The binder covers a helical surface of the glutamate mutase sigma subunit from Pseudomonadota, where aromatic and aliphatic side chains lie among a few polar and acidic ones. Every structure here is computed rather than measured, as is every gain, loss or tie.

Target sequence: MMAFNKTVLLMTVPSDSHSWNLVFMEFLLNDFGYKVDNMGPNTPMDEVIERLHSHGYAMVVVSTVNGHGYIEGTQLARRIRSETKHAEALYIGGKICTENDARTIAQHSDTLMAAGFDEVFDDSVANSFDAFQRLVSAQLYPTYLEKRVAG

Starting binder: SRSFRILSNELLRVQRDADGNVERFYSMDVVSERGNVFRVFHASITADEDDDPEDGPQSGIVVAPDGTVRPLPDEASSYDEMLDLVSDVIAELD

The two are predicted to dock like this:
């Protein structure tokens, strides 16, 4: 269990030039025991599709902070589900849209899930980071917790 | 006075953002007064590689032993201010 090699494909949407969120997410996933294939800012959807054709991943994570994740994330999920055989977890999180209205956020989340995401972790929803952490930790034994025991 | 002791602070990555600023990313282990170990992933941004990373803006996230994750509530203007924010987050989680 502790030595198994699970790799996460980590990306953002094509319009998002931020990279800091991807680096923090990579570090967090490494801490949970995953290896990370980080595709970097401005991730082209065609490269995602190509990567999923040639590699298998334990999960795919989209981290986006520019507010365009609802539109571009929906497009990306539809392409992943229609153009690849990836059946494992597909998640999106961050500042997904510019709306802060709870009803709109819920409607966007429903649309993203209908497009193919298994879970949506919108920054505007309380404790969304905690929900993500608990979800990915439940898939792995907590190597992280064993390393953190201090005298 | 802070409610934790730093065990380690390791520089893991240096890169440039789209504006050419230098971003430095660290993993810091700290131990609370109750003996619990927290992981802090933090980053500094400076205009130049020769700038002191402790004198510029800092951001970060705190990971508790039970896996709870909390972003720092604000961007800090310095490393020392970032440590004060970490202390506040640990006080809430510990």
């Amino acid at each position: 269990m502790m030595a198994f090699n699970k790799t996460v494909l980590l990306m953002t949407v094509p319009s998002d030039s931020h990279s800091w969120n991807l680096v923090f997410m990579e570090f967090l996933l490494n801490d949970f025991g995953y290896k990370v294939d980080n595709m970097g800012p401005n991730t082209p959807m065609d490269e995602v599709i190509e990567r999923l054709h040639s590699h298998g991943y334990a999960m795919v994570v989209v981290s986006t902070v520019n507010g365009h994740g609802y539109i571009e994330g929906t497009q990306l999920a539809r392409r992943i589900r229609s153009e690849t055989k990836h059946a494992e977890a597909l998640y999106i999180g961050g500042k997904i849209c510019t709306e802060n209205d709870a009803r709109t956020i819920a409607q966007h989340s429903d649309t993203l899930m209908a497009a193919g995401f298994d879970e949506v972790f919108d920054d505007s929803v309380a404790n969304s980071f905690d929900a993500f952490q608990r979800l990915v930790s439940a898939q792995l034994y907590p190597t992280y917790l064993e390393k953190r025991v201090a005298g | 006075s802070r409610s934790f002791r730093i065990l380690s602070n390791e520089l893991l990555r240096v890169q440039r953002d789209a504006d050419g600023n230098v971003e430095r990313f660290y993993s810091m282990d700290v131990v609370s007064e109750r003996g619990n170990v927290f992981r802090v992933f933090h980053a500094s941004i400076t205009a130049d590689e020769d700038d002191d990373p402790e004198d510029g803006p800092q951001s970060g996230i705190v990971v508790a032993p039970d896996g709870t994750v909390r972003p720092l509530p604000d961007e800090a203007s310095s490393y020392d201010e970032m440590l004060d924010l970490v202390s506040d987050v640990i006080a809430e989680l510990d």

The binder meets this surface with its strands. Each step makes one or more substitutions in the incumbent, the best design so far, and is compared with it.

Problem. What comes of isoleucine in place of Phe25, on the binder's second strand?

Solution. The substitution is computed to be strongly unfavorable. Phe25 lies against the target's Trp20, Val23, Phe24 and Phe27, whereas the variant cannot be placed reliably. A smaller, branched side chain probably cannot span that patch.

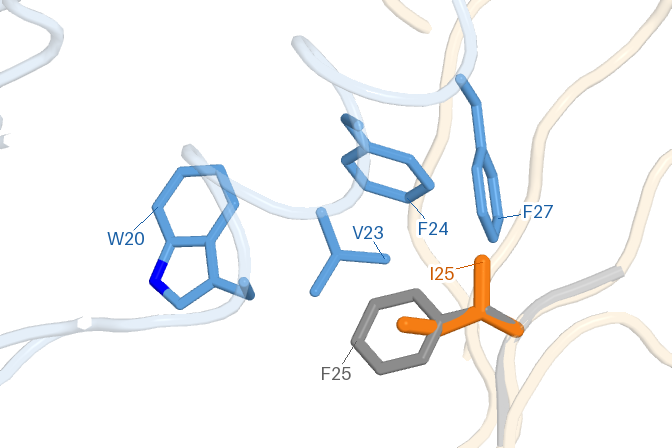
Isoleucine in place of Phe25, overlaid on the earlier pose by target Trp20, Val23, Phe24 and Phe27, with the old side chain gray, the new orange and the target's residues blue. Only one of the repeated predictions is pictured each time, with dashes for its possible hydrogen bonds; the discussion ignores those that don't recur across predictions.

Problem. Suppose the binder takes tyrosine in place of Phe41, lysine in place of Val63 and glycine in place of Thr68. What follows?

Solution. The trio is computed to be highly unfavorable, and no dependable pose emerges. In the incumbent, Phe41 rests on the target's Phe24, Phe27 and Asp31, Val63 grazes Leu28 and Asp31, and Thr68 grazes Asp130. This step cannot assign the blame.

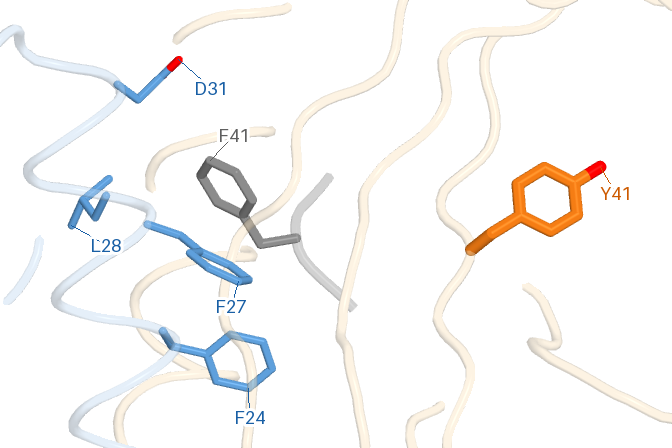
Tyrosine in place of Phe41, overlaid on the earlier pose by target Phe24, Phe27, Leu28 and Asp31.

Problem. How does the binder fare with glutamine in place of Leu12 and valine in place of Phe25?

Solution. Together they are computed to be unfavorable. Gln12 still meets the target's Phe27, but Val25 falls short of it, keeping Trp20, Val23 and Phe24. The binder's Glu23 gains hydrogen bonds to the target backbone at Ser19 and Trp20, apparently too little to offset the reduced nonpolar cover.

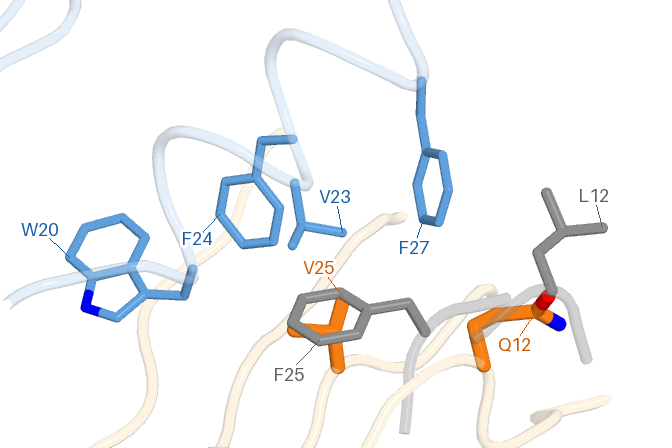
Valine in place of Phe25 and glutamine in place of Leu12, with target Trp20, Val23, Phe24 and Phe27.

Problem. What about phenylalanine in place of Val37, on the binder's third strand?

Solution. The effect is computed to be unfavorable. Neither side chain touches the target consistently, so the contacts offer no explanation.

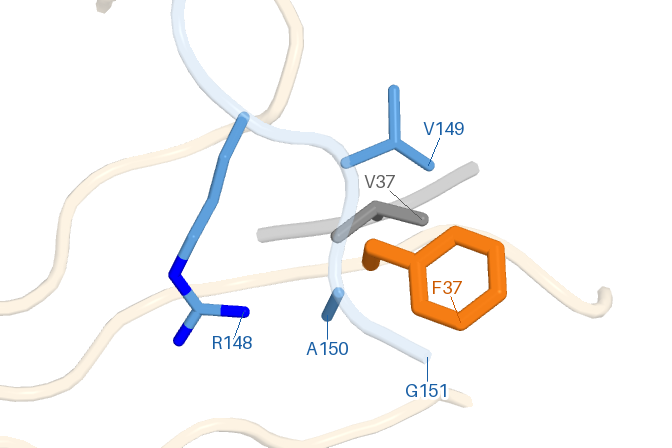
Phenylalanine in place of Val37, with target Arg148, Val149, Ala150 and Gly151.

Problem. On the binder's fourth strand, what does glutamine in place of Ser59 do?

Solution. It is computed to be favorable, and the variant becomes the incumbent. Serine only brushes the target's Phe24, while glutamine lies against both Trp20 and Phe24, and binder Ile61 now meets target Leu28. The extra length plausibly matters, since even a polar side chain can lay its methylene groups on a ring.

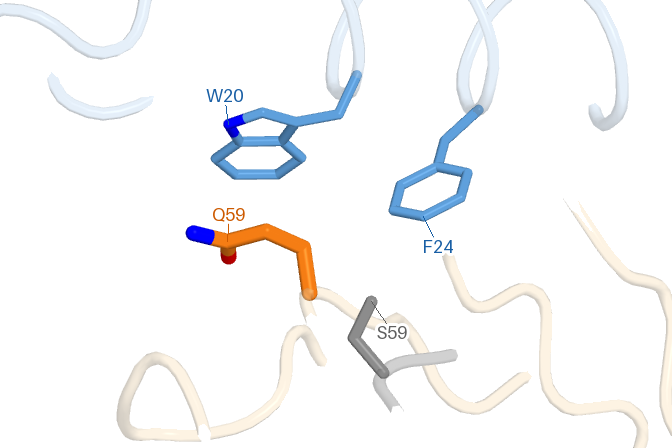
Glutamine in place of Ser59, with target Trp20 and Phe24.

Problem. Taken alone, what is the effect of glycine in place of Thr68, on the binder's fifth strand?

Solution. The change is computed to be about neutral, so threonine stays. Threonine skims the target's Asp130, and glycine skims Asp130 and Gln133, suggesting that this side chain contributes little.

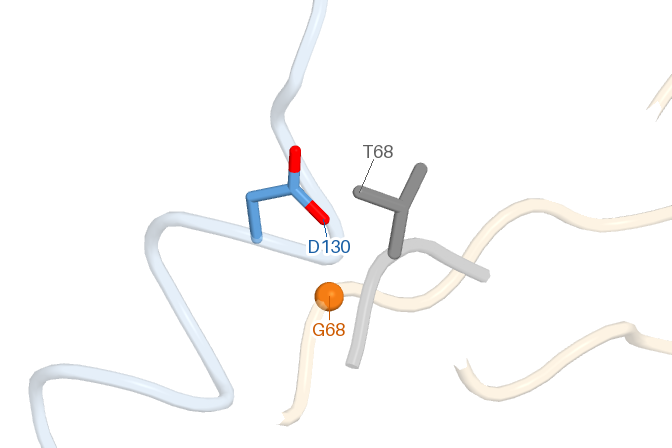
Glycine in place of Thr68, with target Asp130.

Problem. What happens to a binder with tyrosine in place of Glu23 and threonine in place of Ile61?

Solution. This pair is computed to be very unfavorable, leaving the pose uncertain. Glu23 has only glancing contact with the target's Ser19, whereas Ile61 sits on Phe24 and Leu28. A hydroxyl may suit that greasy spot poorly, though the tyrosine could also be responsible.

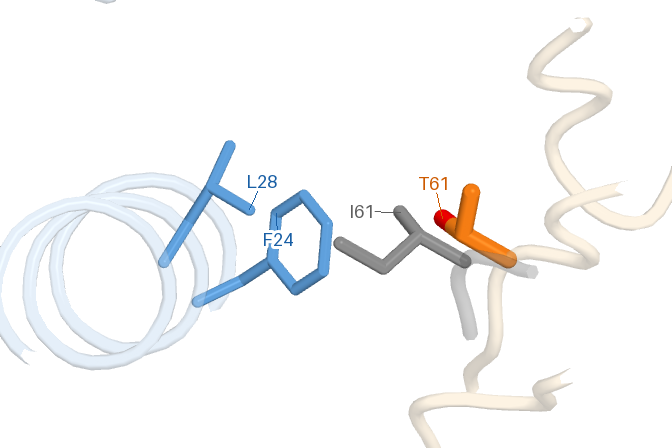
Threonine in place of Ile61, with target Phe24 and Leu28.

Problem. Consider valine in place of Phe25, leucine in place of Gly67 and lysine in place of Arg70. How does the binder respond?

Solution. The result is computed to be sharply unfavorable. The binder shifts, and Val25 meets the target's Ser19, Trp20 and Val23 but misses Phe24 and Phe27. Binder Ala43 moves from Phe24 to Trp20, while Ile61 and Val69 lose target Leu28. Positions 67 and 70 have little target contact before or after, so the missing ring is a likely, though not isolated, cause.

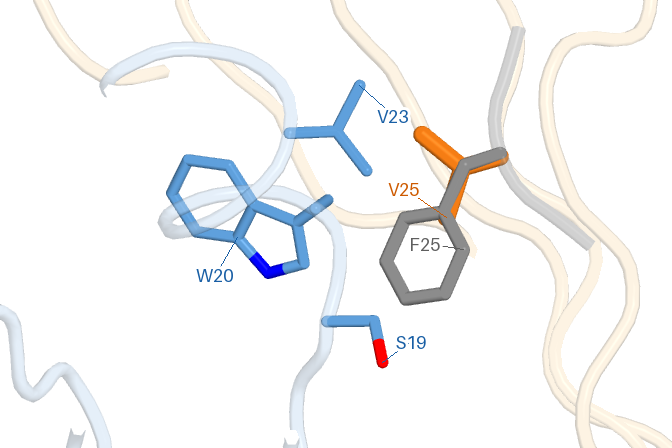
Valine in place of Phe25, with the old binder overlaid on the new pose by target Ser19, Trp20 and Val23.

Problem. What do leucine in place of Arg13 and serine in place of Phe41 mean for the binder?

Solution. They are computed to be strongly unfavorable, with no trustworthy placement. Arg13 pairs with the target's Glu26 and leans on Val23 and Phe27, while Phe41 covers Phe24, Phe27 and Leu28. Leucine cannot form a salt bridge and serine offers little nonpolar surface, so either loss could matter.

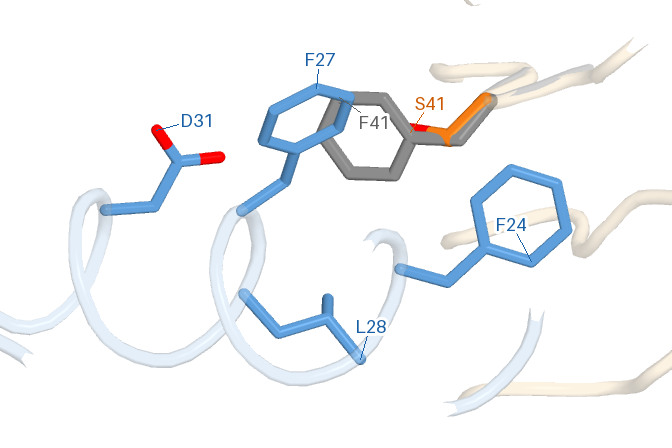
Serine in place of Phe41, overlaid on the earlier pose by target Phe24, Phe27, Leu28 and Asp31.

Problem. Where do valine in place of Ile61, tryptophan in place of Arg70 and tryptophan in place of Pro71 leave the binder?

Solution. The combination is computed to be favorable, and all three carry forward. Pro71 has no lasting target contact in the previous incumbent, but Trp71 spreads across the target's Trp20, Phe24, Leu28 and Phe129. Val61 keeps Phe24 and gives up Leu28, Trp70 makes no stable contact, and binder Arg13 loses target Val23. The broad ring at 71 is the likeliest contributor, although it is not tested alone.

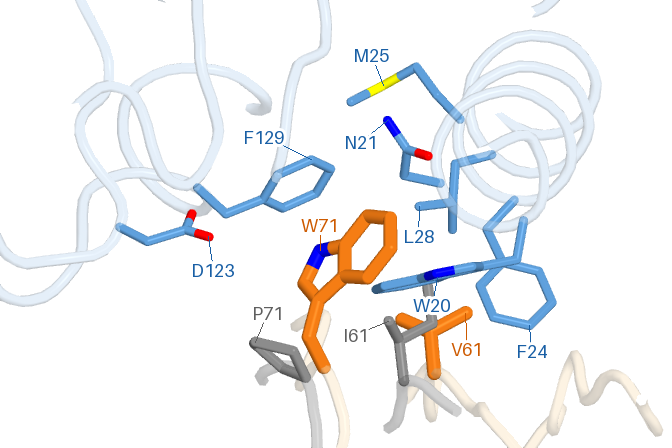
Tryptophan in place of Pro71 and valine in place of Ile61, with target residues including Trp20, Phe24, Leu28 and Phe129.

Problem. How does the binder take to phenylalanine in place of Leu12 and methionine in place of Phe41?

Solution. The pair is computed to be highly unfavorable. Position 12 trades the target's Phe27 for Val23, and Met41 keeps Phe24, Phe27 and Leu28 but loses Asp31. Binder Arg39 gains Phe27, yet Phe25 loses it and Gln59 loses Phe24. Both substitutions remain hydrophobic, which suggests that shape matters too.

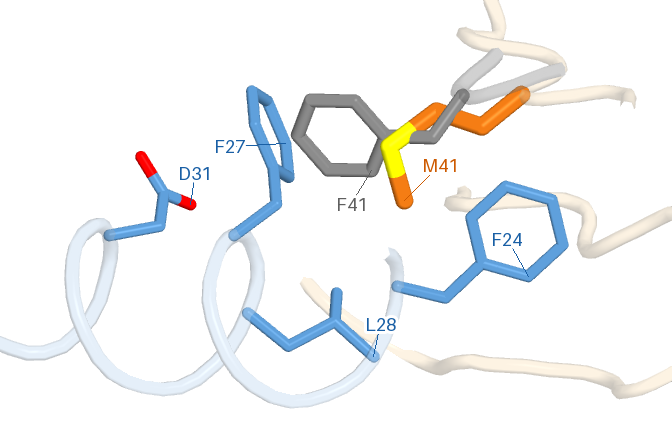
Methionine in place of Phe41, with target Phe24, Phe27, Leu28 and Asp31.

Problem. What if the binder has leucine in place of Glu23, alanine in place of Arg39 and isoleucine in place of Gln59?

Solution. This set is computed to be very unfavorable, and no credible pose results. It removes the side chains that hydrogen-bond to the target's Ser19 (Glu23) and form a salt bridge with Asp31 (Arg39). Isoleucine also brings early branching where Gln59 meets Trp20 and Phe24. Their separate costs are unknown.

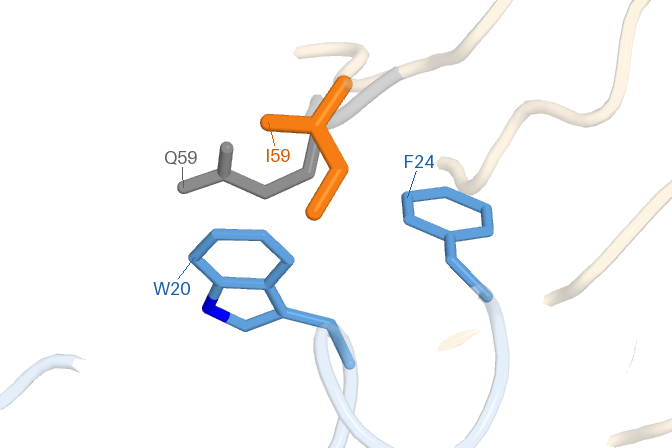
Isoleucine in place of Gln59, with target Trp20 and Phe24.

Problem. What follows for the binder from tyrosine in place of Phe41 and methionine in place of Gln59?

Solution. These are computed to be favorable, giving a new incumbent. Tyr41 retains the ring's contacts with the target's Phe24, Phe27, Leu28 and Asp31, and adds a hydrogen bond to Asp31. Met59 offers Trp20 and Phe24 a less polar partner, and binder Trp71 gains target Met25. Either substitution may supply the benefit. With Tyr41 accepted here and Gly68 neutral alone, Lys63 becomes the main suspect in the second step, though the background differs.

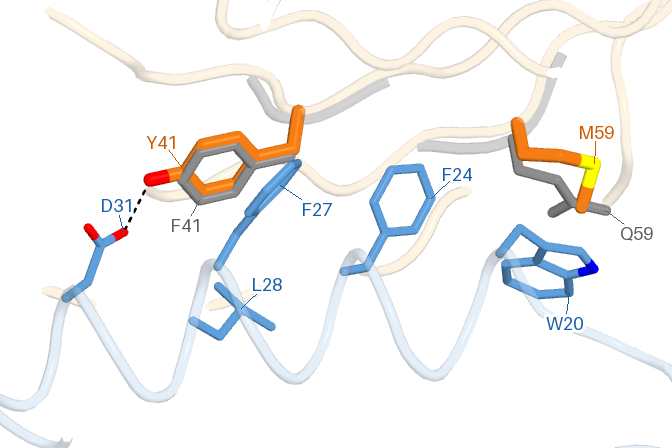
Tyrosine in place of Phe41 and methionine in place of Gln59, with target Trp20, Phe24, Phe27, Leu28 and Asp31.

Problem. On the binder's first strand, what comes of tyrosine in place of Arg13?

Solution. A strongly unfavorable effect is computed. Tyrosine keeps the target's Val23 and adds Phe27, but forfeits the salt bridge with Glu26. Binder Gln15 also loses its hydrogen bond to target Ser19, and Trp71 loses Met25. Charge appears more valuable here than extra packing.

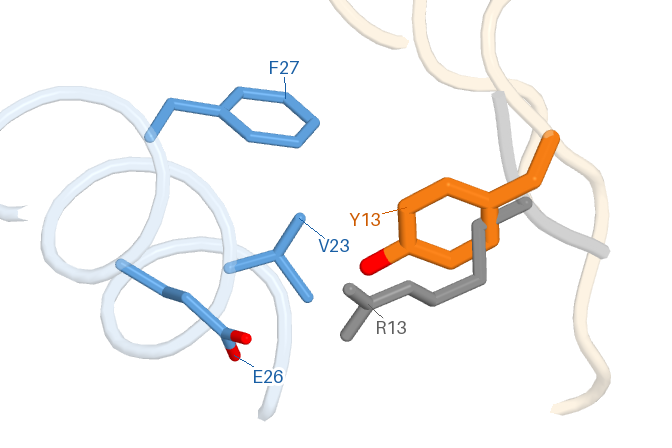
Tyrosine in place of Arg13, with target Val23, Glu26 and Phe27.

Problem. How does methionine in place of Val61 affect the binder?

Solution. It is computed to be unfavorable. Both side chains touch the target's Phe24, but binder Tyr41 now loses its packing on Leu28 and Asp31, and Trp71 exchanges target Met25 for Asn21. The longer chain may crowd these neighbors.

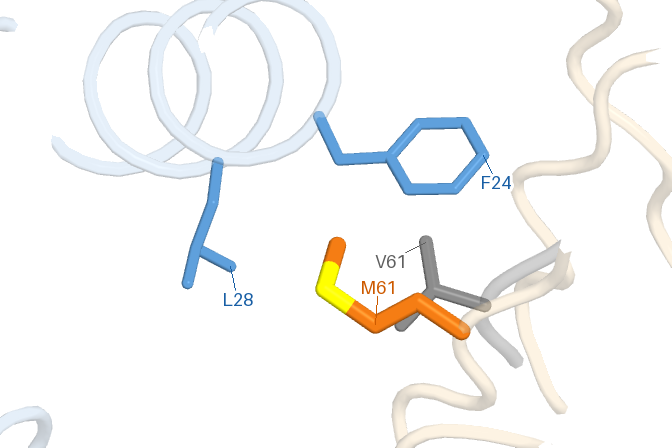
Methionine in place of Val61, with target Phe24 and Leu28.

Problem. And what of leucine in place of the binder's Met59?

Solution. The exchange is computed to be roughly neutral, and methionine stays. Leucine likewise covers the target's Trp20 and Phe24, although binder Trp71 loses Trp20. Either nonpolar side chain seems adequate.

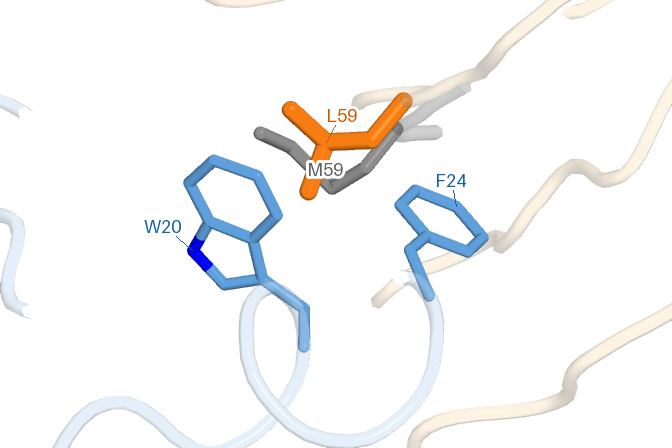
Leucine in place of Met59, with target Trp20 and Phe24.

The best design overall carries Tyr41, Met59, Val61, Trp70 and Trp71. It is computed to be far more favorable than the start, with a confidently predicted interface.

Final binder: SRSFRILSNELLRVQRDADGNVERFYSMDVVSERGNVFRVYHASITADEDDDPEDGPQMGVVVAPDGTVWWLPDEASSYDEMLDLVSDVIAELD

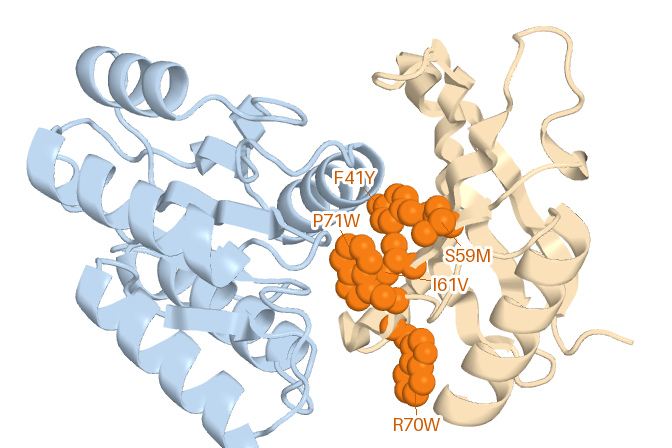
The whole final complex, with the target pale blue, the binder pale orange and side chains that differ from the start as orange spheres.

The predictions favor a binder that covers the target's Trp20, Phe24, Phe27, Leu28 and Phe129 with well-fitted rings: phenylalanine at binder position 25, tyrosine or phenylalanine at 41, and probably tryptophan at 71. Around these they favor methionine or leucine at 59 and a compact nonpolar residue at 61, with Leu12, Ala43 and Val69 completing the packing.

At the polar rim, they favor arginine at binder position 13 for the target's Glu26. The best model also has hydrogen bonds from binder Gln15 and Glu23 to target Ser19, from Tyr41 to Asp31, and between Gly67 and target Gln133 through the backbone. The predictions argue against shrinking the rings at 25 or 41, removing the charge at 13, lengthening 61 to methionine, or enlarging 37 to phenylalanine.